Shaping a minibinder for a Hoyosella PE domain-containing protein

The binder covers a long, mostly helical surface of a PE domain-containing protein from Hoyosella, rich in leucine, alanine and aromatic side chains, with a few arginines.

Target: MTTPTEQIHLLNALSGGLASGELKLSSEAIGQAIACCDAYINAMARLRRTFVNTDENHGFGNLPSGQAIGRHFADKRLEMATVLGEYIEVAERIKETFVAARQRYAETHSAHVAALGSG

Starting binder, 66 residues with two helices: MSKKKKKKKSKKVKKSFKKLLDDLIDFLKDSKKFIKGILDYLEGDDDFDEMKKDAKEVLKILDKNA

All structures and binding effects here are model predictions, and experiments might show otherwise. Each candidate is made from the reference, the best design so far, and compared with it. Mutated residues belong to the binder, and the partners they touch belong to the target.

1. Q: Binder V13 rests on target L25, R104 and Y105, while K18 hydrogen-bonds to S15 and touches A19. What does V13->L + K18->I do? A: The modelled interface improves, and this becomes the reference. L13 keeps the same partners, while I18 trades the hydrogen bond for contact with target L18. Better nonpolar packing at either position may explain it.

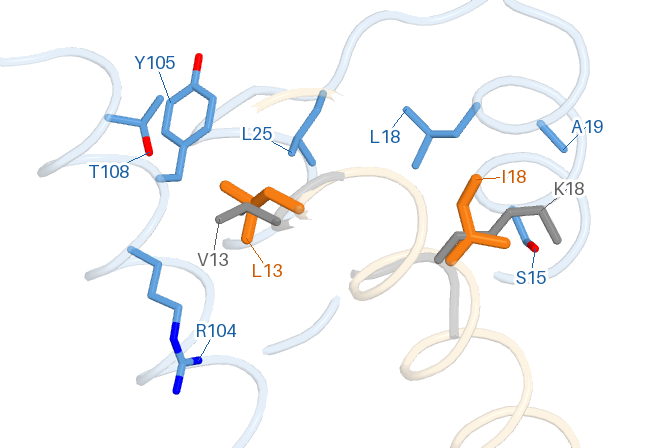
V13->L + K18->I near target L18, A19, L25 and Y105, with old side chains gray, new ones orange and target residues blue. Each close-up shows one of several predicted models, with close polar atoms joined by dashes; the description keeps to bonds found in a majority of the models.

2. Q: Binder K9 grazes T108, F17 fills a pocket including L14, L18, L25, I30, A33 and F98, S31 hydrogen-bonds to Y40, and L62 touches Q7, I8 and Y40. How does K9->E + F17->V + S31->E + L62->Y fare? A: It is predicted to impair binding severely. E9 gains a salt bridge to R104, but V17 reaches only L25 and I30, and positions 31 and 62 lose their hydrogen bonds. An underfilled pocket and a crowded charge at 31 are plausible causes.

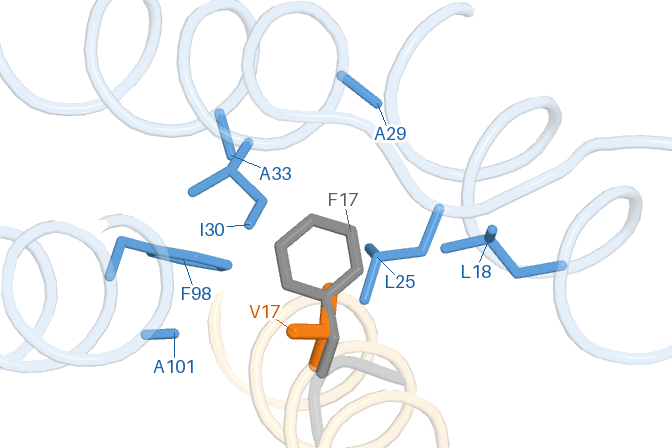
F17->V among target L18, L25, I30 and F98.

3. Q: Binder L13 contacts L25, R104 and Y105, and L21 contacts L14, S15 and F98. What follows from L13->A + L21->I? A: The modelled interface deteriorates. I21 retains its partners, but A13 only brushes L25, suggesting that lost bulk at 13 matters.

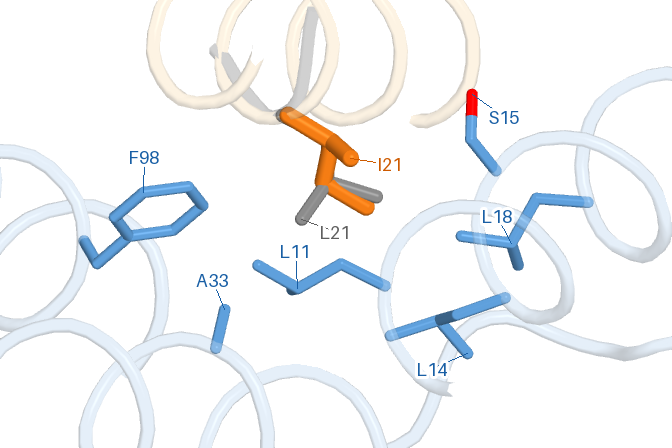
L21->I beside target L14, S15 and F98.

4. Q: Binder L21 lies against L14, S15 and F98, and L62 makes backbone hydrogen bonds with Q7 and I8. What about L21->P + L62->V? A: This pair is predicted to impair binding. The binder shifts, P21 meets L25 and F98, and V62 loses those bonds. Proline probably distorts the first helix.

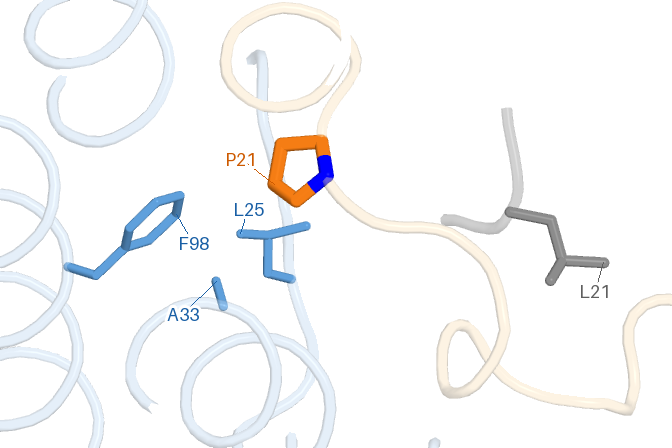
L21->P near target L25 and F98, with the old binder overlaid on the new pose.

5. Q: Binder L24 sits among L11, C37, I94 and F98, and M51 reaches T50, F51, T54, F73 and R77. What does L24->F + M51->T bring? A: The modelled interface improves, and both mutations carry forward. F24 adds C36, while T51 keeps F51 and hydrogen-bonds to T50. A fuller hydrophobic pocket, the new bond, or both could be responsible.

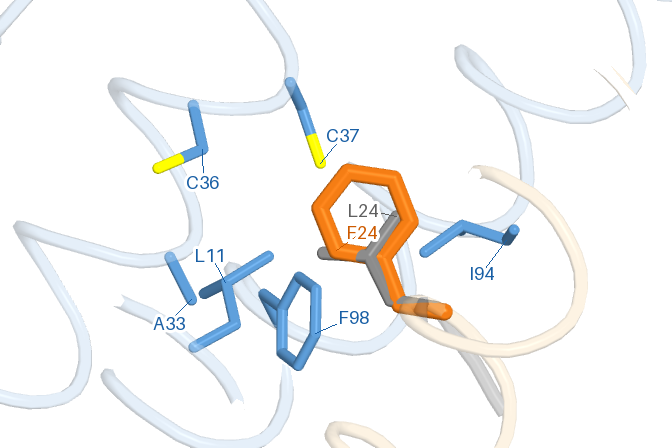
L24->F among target L11, C36, C37, I94 and F98.

6. Q: Binder K14 hydrogen-bonds to the backbone of target L18, L21 touches L14, S15 and F98, K29 touches I8, and I61 pairs with the backbone of E6 and Q7. What happens with K14->I + L21->I + K29->P + I61->V? A: The modelled interface deteriorates sharply. I21 adds L11, but I14 loses the hydrogen bond, P29 leaves I8, and V61 moves to P4 and Y40. Proline within a helix is a likely contributor, though it is not isolated.

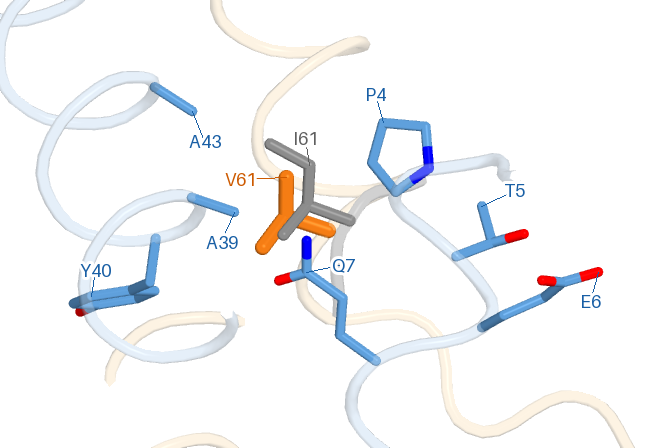
I61->V near target P4, E6, Q7 and Y40.

7. Q: Binder K6 has no lasting partner, while S31 nestles against Y40 and Y87. How does K6->L + S31->K compare? A: It is predicted to impair binding greatly. L6 reaches A111 and H112, but K31 loses serine's hydrogen bond to Y40. Together with candidate 2, this suggests that long side chains of either charge fit poorly at 31.

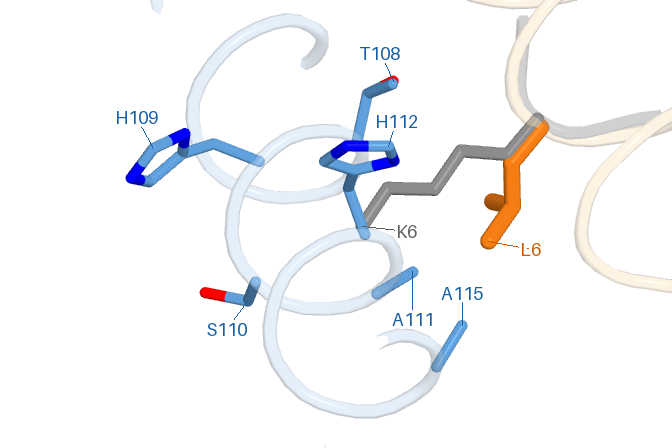
K6->L beside target A111 and H112.

8. Q: Binder F17 occupies the pocket around L25, I30 and F98, and I38 touches F51 and L84. What comes of F17->R + I38->L? A: The modelled interface deteriorates. The binder repositions, with R17 just skimming L25 and L38 meeting L47 and F51. The cost of burying a charge likely keeps arginine out of the pocket.

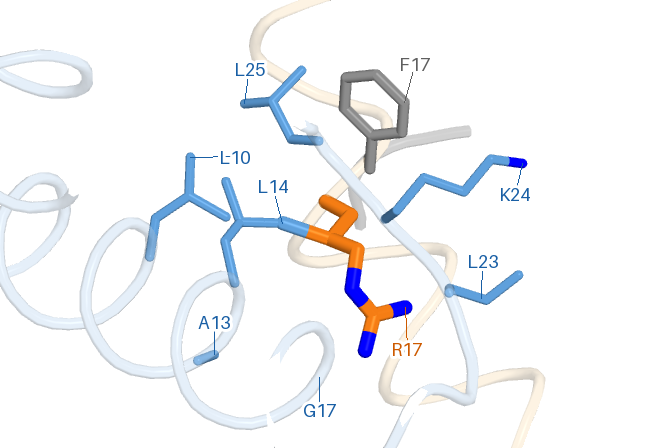
F17->R near target L14, L23 and L25, with the old binder overlaid on the new pose.

9. Q: Binder K6 lacks a stable contact, and F17's partners include L14 and A33. What is the effect of K6->M + F17->Y? A: The mutations are predicted to impair binding. M6 touches A111 and H112, while Y17 hydrogen-bonds to the backbone of A29 and I30 but loses L14 and A33. Accommodating the hydroxyl may cost more packing than its bonds repay.

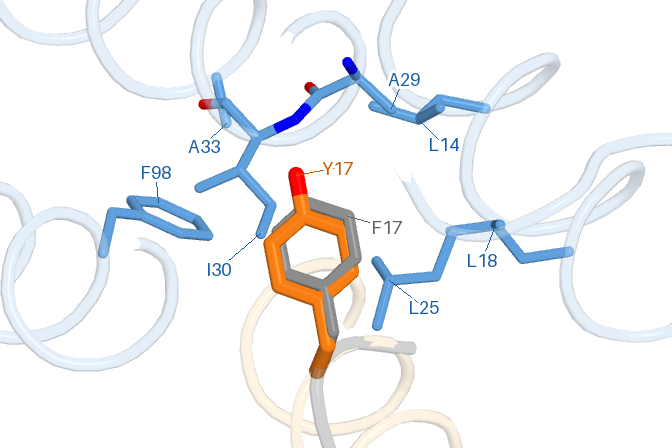
F17->Y among target L14, A29, I30 and A33.

10. Q: Binder S10 grazes H109, D54 touches L47 and forms a salt bridge with R46, and S16 and A66 have no steady partners. What does S10->A + S16->E + D54->A + A66->I do? A: It is predicted to improve binding and becomes the reference. A10 makes only light contact, E16 forms a salt bridge with R104, A54 keeps L47, and the I66 backbone hydrogen-bonds to H9 and N12. The new polar links may outweigh the lost bridge, though no single mutation can take credit.

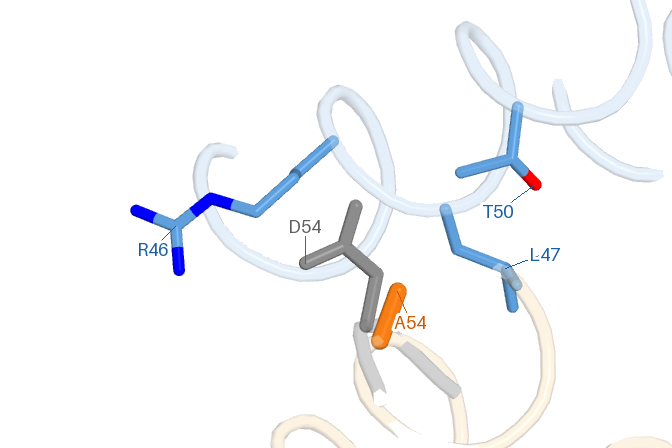
D54->A beside target R46, L47 and T50.

11. Q: Binder K6 brushes T108, F24 fills the pocket by C36 and C37, A54 touches L47, and K64 pairs with the L10 backbone. How does K6->R + F24->K + A54->L + K64->S fare? A: The modelled interface deteriorates. R6 reaches A111 and H112 and L54 adds R46, but K24 loses C36 and S64 trades its backbone bond for contact with E6. Lysine's charge in a nonpolar pocket is a probable liability.

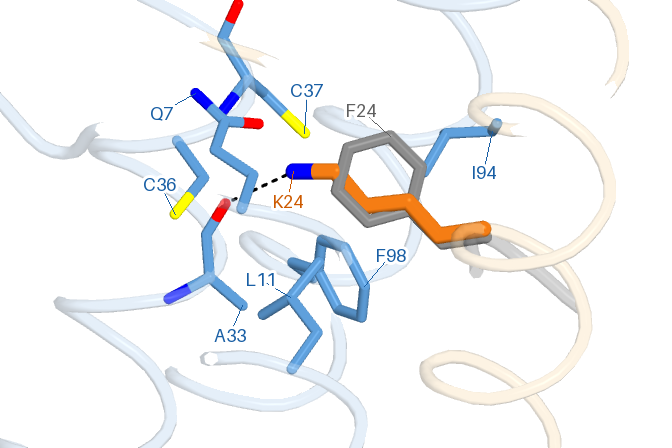
F24->K among target L11, C36, C37, I94 and F98.

12. Q: Binder A10 skims T108 and H109, and I18 rests on target L18 and A19. What about A10->T + I18->V? A: Predicted binding is essentially unchanged, so the reference stays. T10 finds L25, while V18 gives up A19. These small changes may cancel, or simply matter little.

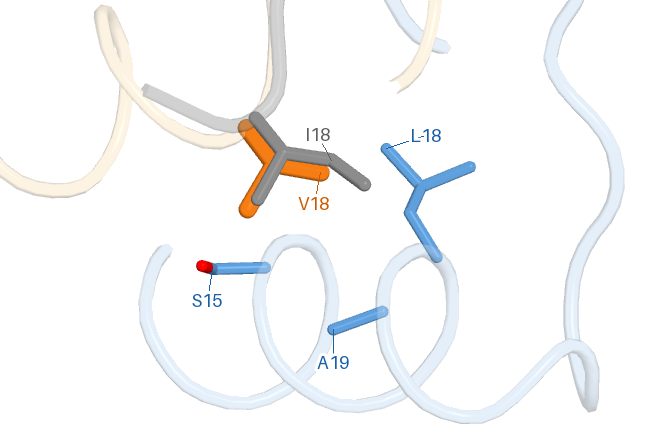
I18->V beside target S15, L18 and A19.

13. Q: Binder K14 bonds to the backbone of target L18, and F27 lies among Y40, Y87, V90, A91 and I94. What follows from K14->R + F27->Y? A: The modelled interface holds level, and neither mutation is kept. R14 preserves the bond, while Y27 adds hydrogen bonds to Y40 and the Y87 backbone. These may only repay the cost of removing the hydroxyl from water.

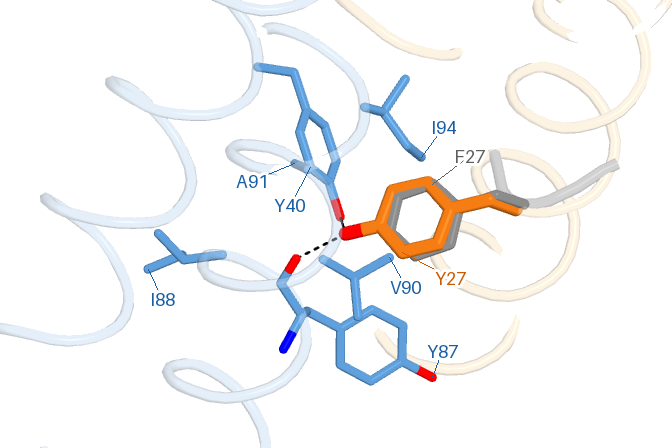
F27->Y among target Y40, Y87, V90 and I94.

14. Q: Binder L20 leans on T97 and F98, and E50 grazes target T50. What happens with L20->E + E50->H? A: Predicted binding stays about the same, as does the contact at 50, and the reference is retained. E20 only brushes T97, F98 and A101. Position 20 is probably peripheral enough for a charge to remain in water.

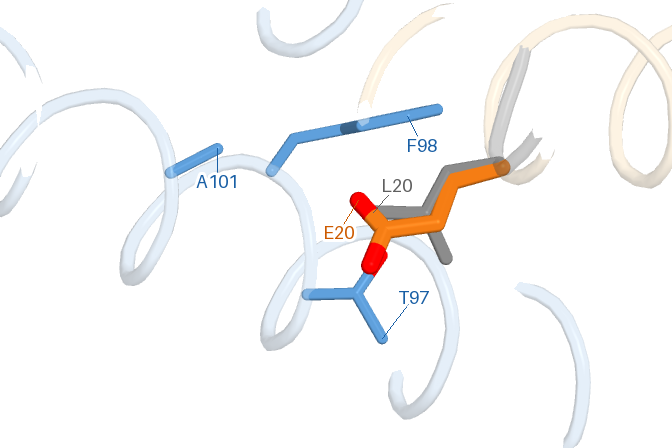
L20->E beside target T97, F98 and A101.

15. Q: Binder F17 spans its pocket from L14 to F98, and the I66 backbone bonds to H9 and N12. How does F17->W + I66->L compare? A: The modelled interface deteriorates. W17 keeps L25, I30 and F98 but loses L14, L18 and A33, and L66 merely skims L10 and N12. Tryptophan may be too large to seat fully, and the lost terminal bonds could also count.

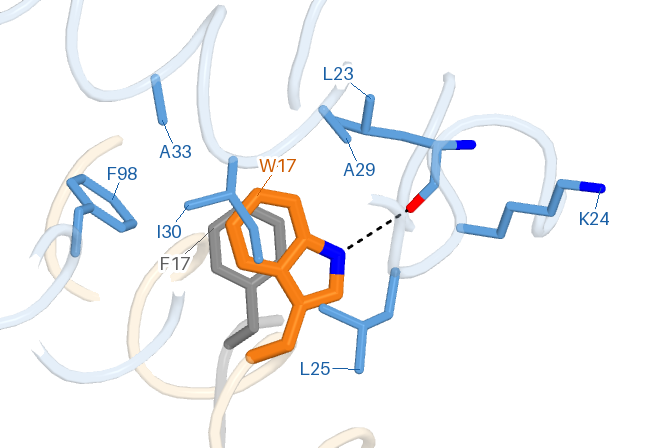
F17->W among target L25, I30, A33 and F98.

16. Q: Binder K6 lightly touches T108, and F27's neighbours include Y40 and Y87. What does K6->N + F27->Y bring? A: Little changes in predicted binding, and the reference stands. N6 makes only glancing contacts, while Y27 repeats its hydrogen bonds from candidate 13. Either ring appears to suit this site.

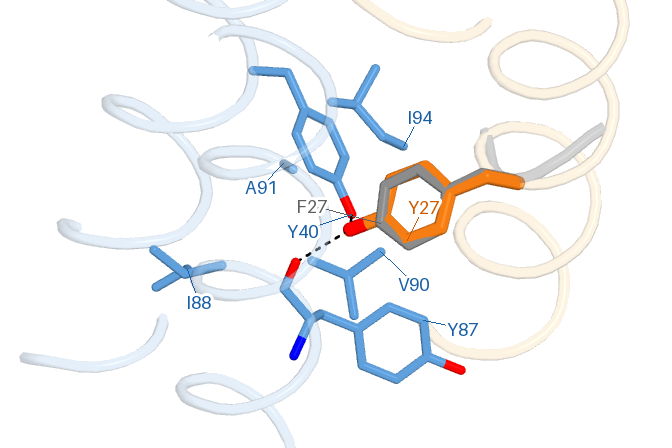
F27->Y beside target Y40, Y87 and A91.

17. Q: Binder K14 hydrogen-bonds to the backbone of target L18, and E16 pairs with R104. What comes of K14->L + E16->F? A: This candidate is predicted to impair binding. The binder shifts, its L14 meeting target L23 and its F16 meeting A101. Neither side chain can make the former polar links, which may have helped position the helix.

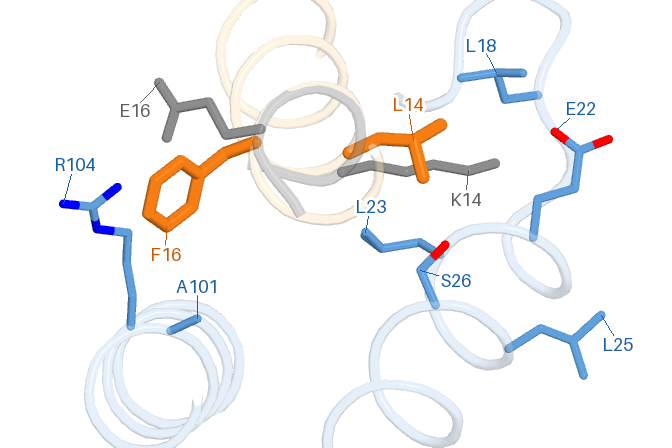
K14->L + E16->F near target L18, L23, A101 and R104.

18. Q: Binder F17 contacts L14, L18, L25, I30, A33 and F98, and E50 brushes target T50. What is the effect of F17->M + E50->D? A: The modelled interface deteriorates. D50 still brushes T50, but M17 touches only S26 and I30, and binder K14 loses its hydrogen bond. Flexible methionine seems a poor substitute for the flat ring.

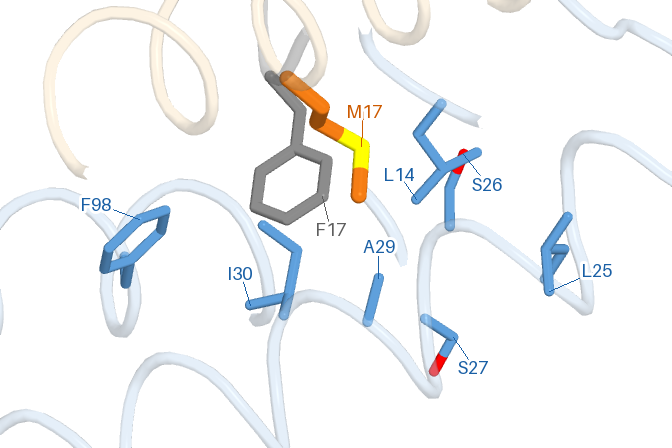
F17->M near target L25, S26, I30 and F98.

The best design is candidate 10, which is predicted to improve binding greatly over the start. It carries S10->A + V13->L + S16->E + K18->I + L24->F + M51->T + D54->A + A66->I.

Final binder: MSKKKKKKKAKKLKKEFIKLLDDFIDFLKDSKKFIKGILDYLEGDDDFDETKKAAKEVLKILDKNI

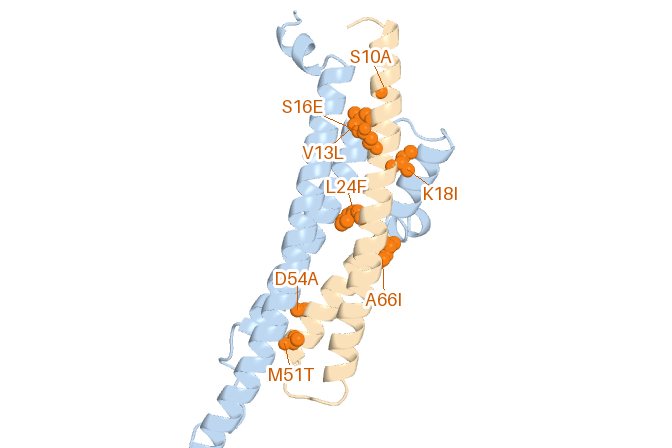
The final complex, with the target pale blue, the binder pale orange and side chains that differ from the start as orange spheres.

The predictions favor a hydrophobic stripe along the binder's first helix: leucine at 13 and 21, phenylalanine at 17 and 24 around target F98, and phenylalanine or tyrosine at 27. Polar links accompany it, with lysine or arginine at 14 for the target L18 backbone, glutamate at 16 for R104, and a small serine at 31 for Y40. On the second helix, they favor T51 bonding to target T50 and nonpolar residues over L47 and Y40, with the binder's last residues making backbone bonds along target H9 to N12.

They disfavor proline within the first helix, charges at 17, 24 or 31, and every replacement tried for F17, although each of these is inferred from mutations made in combination.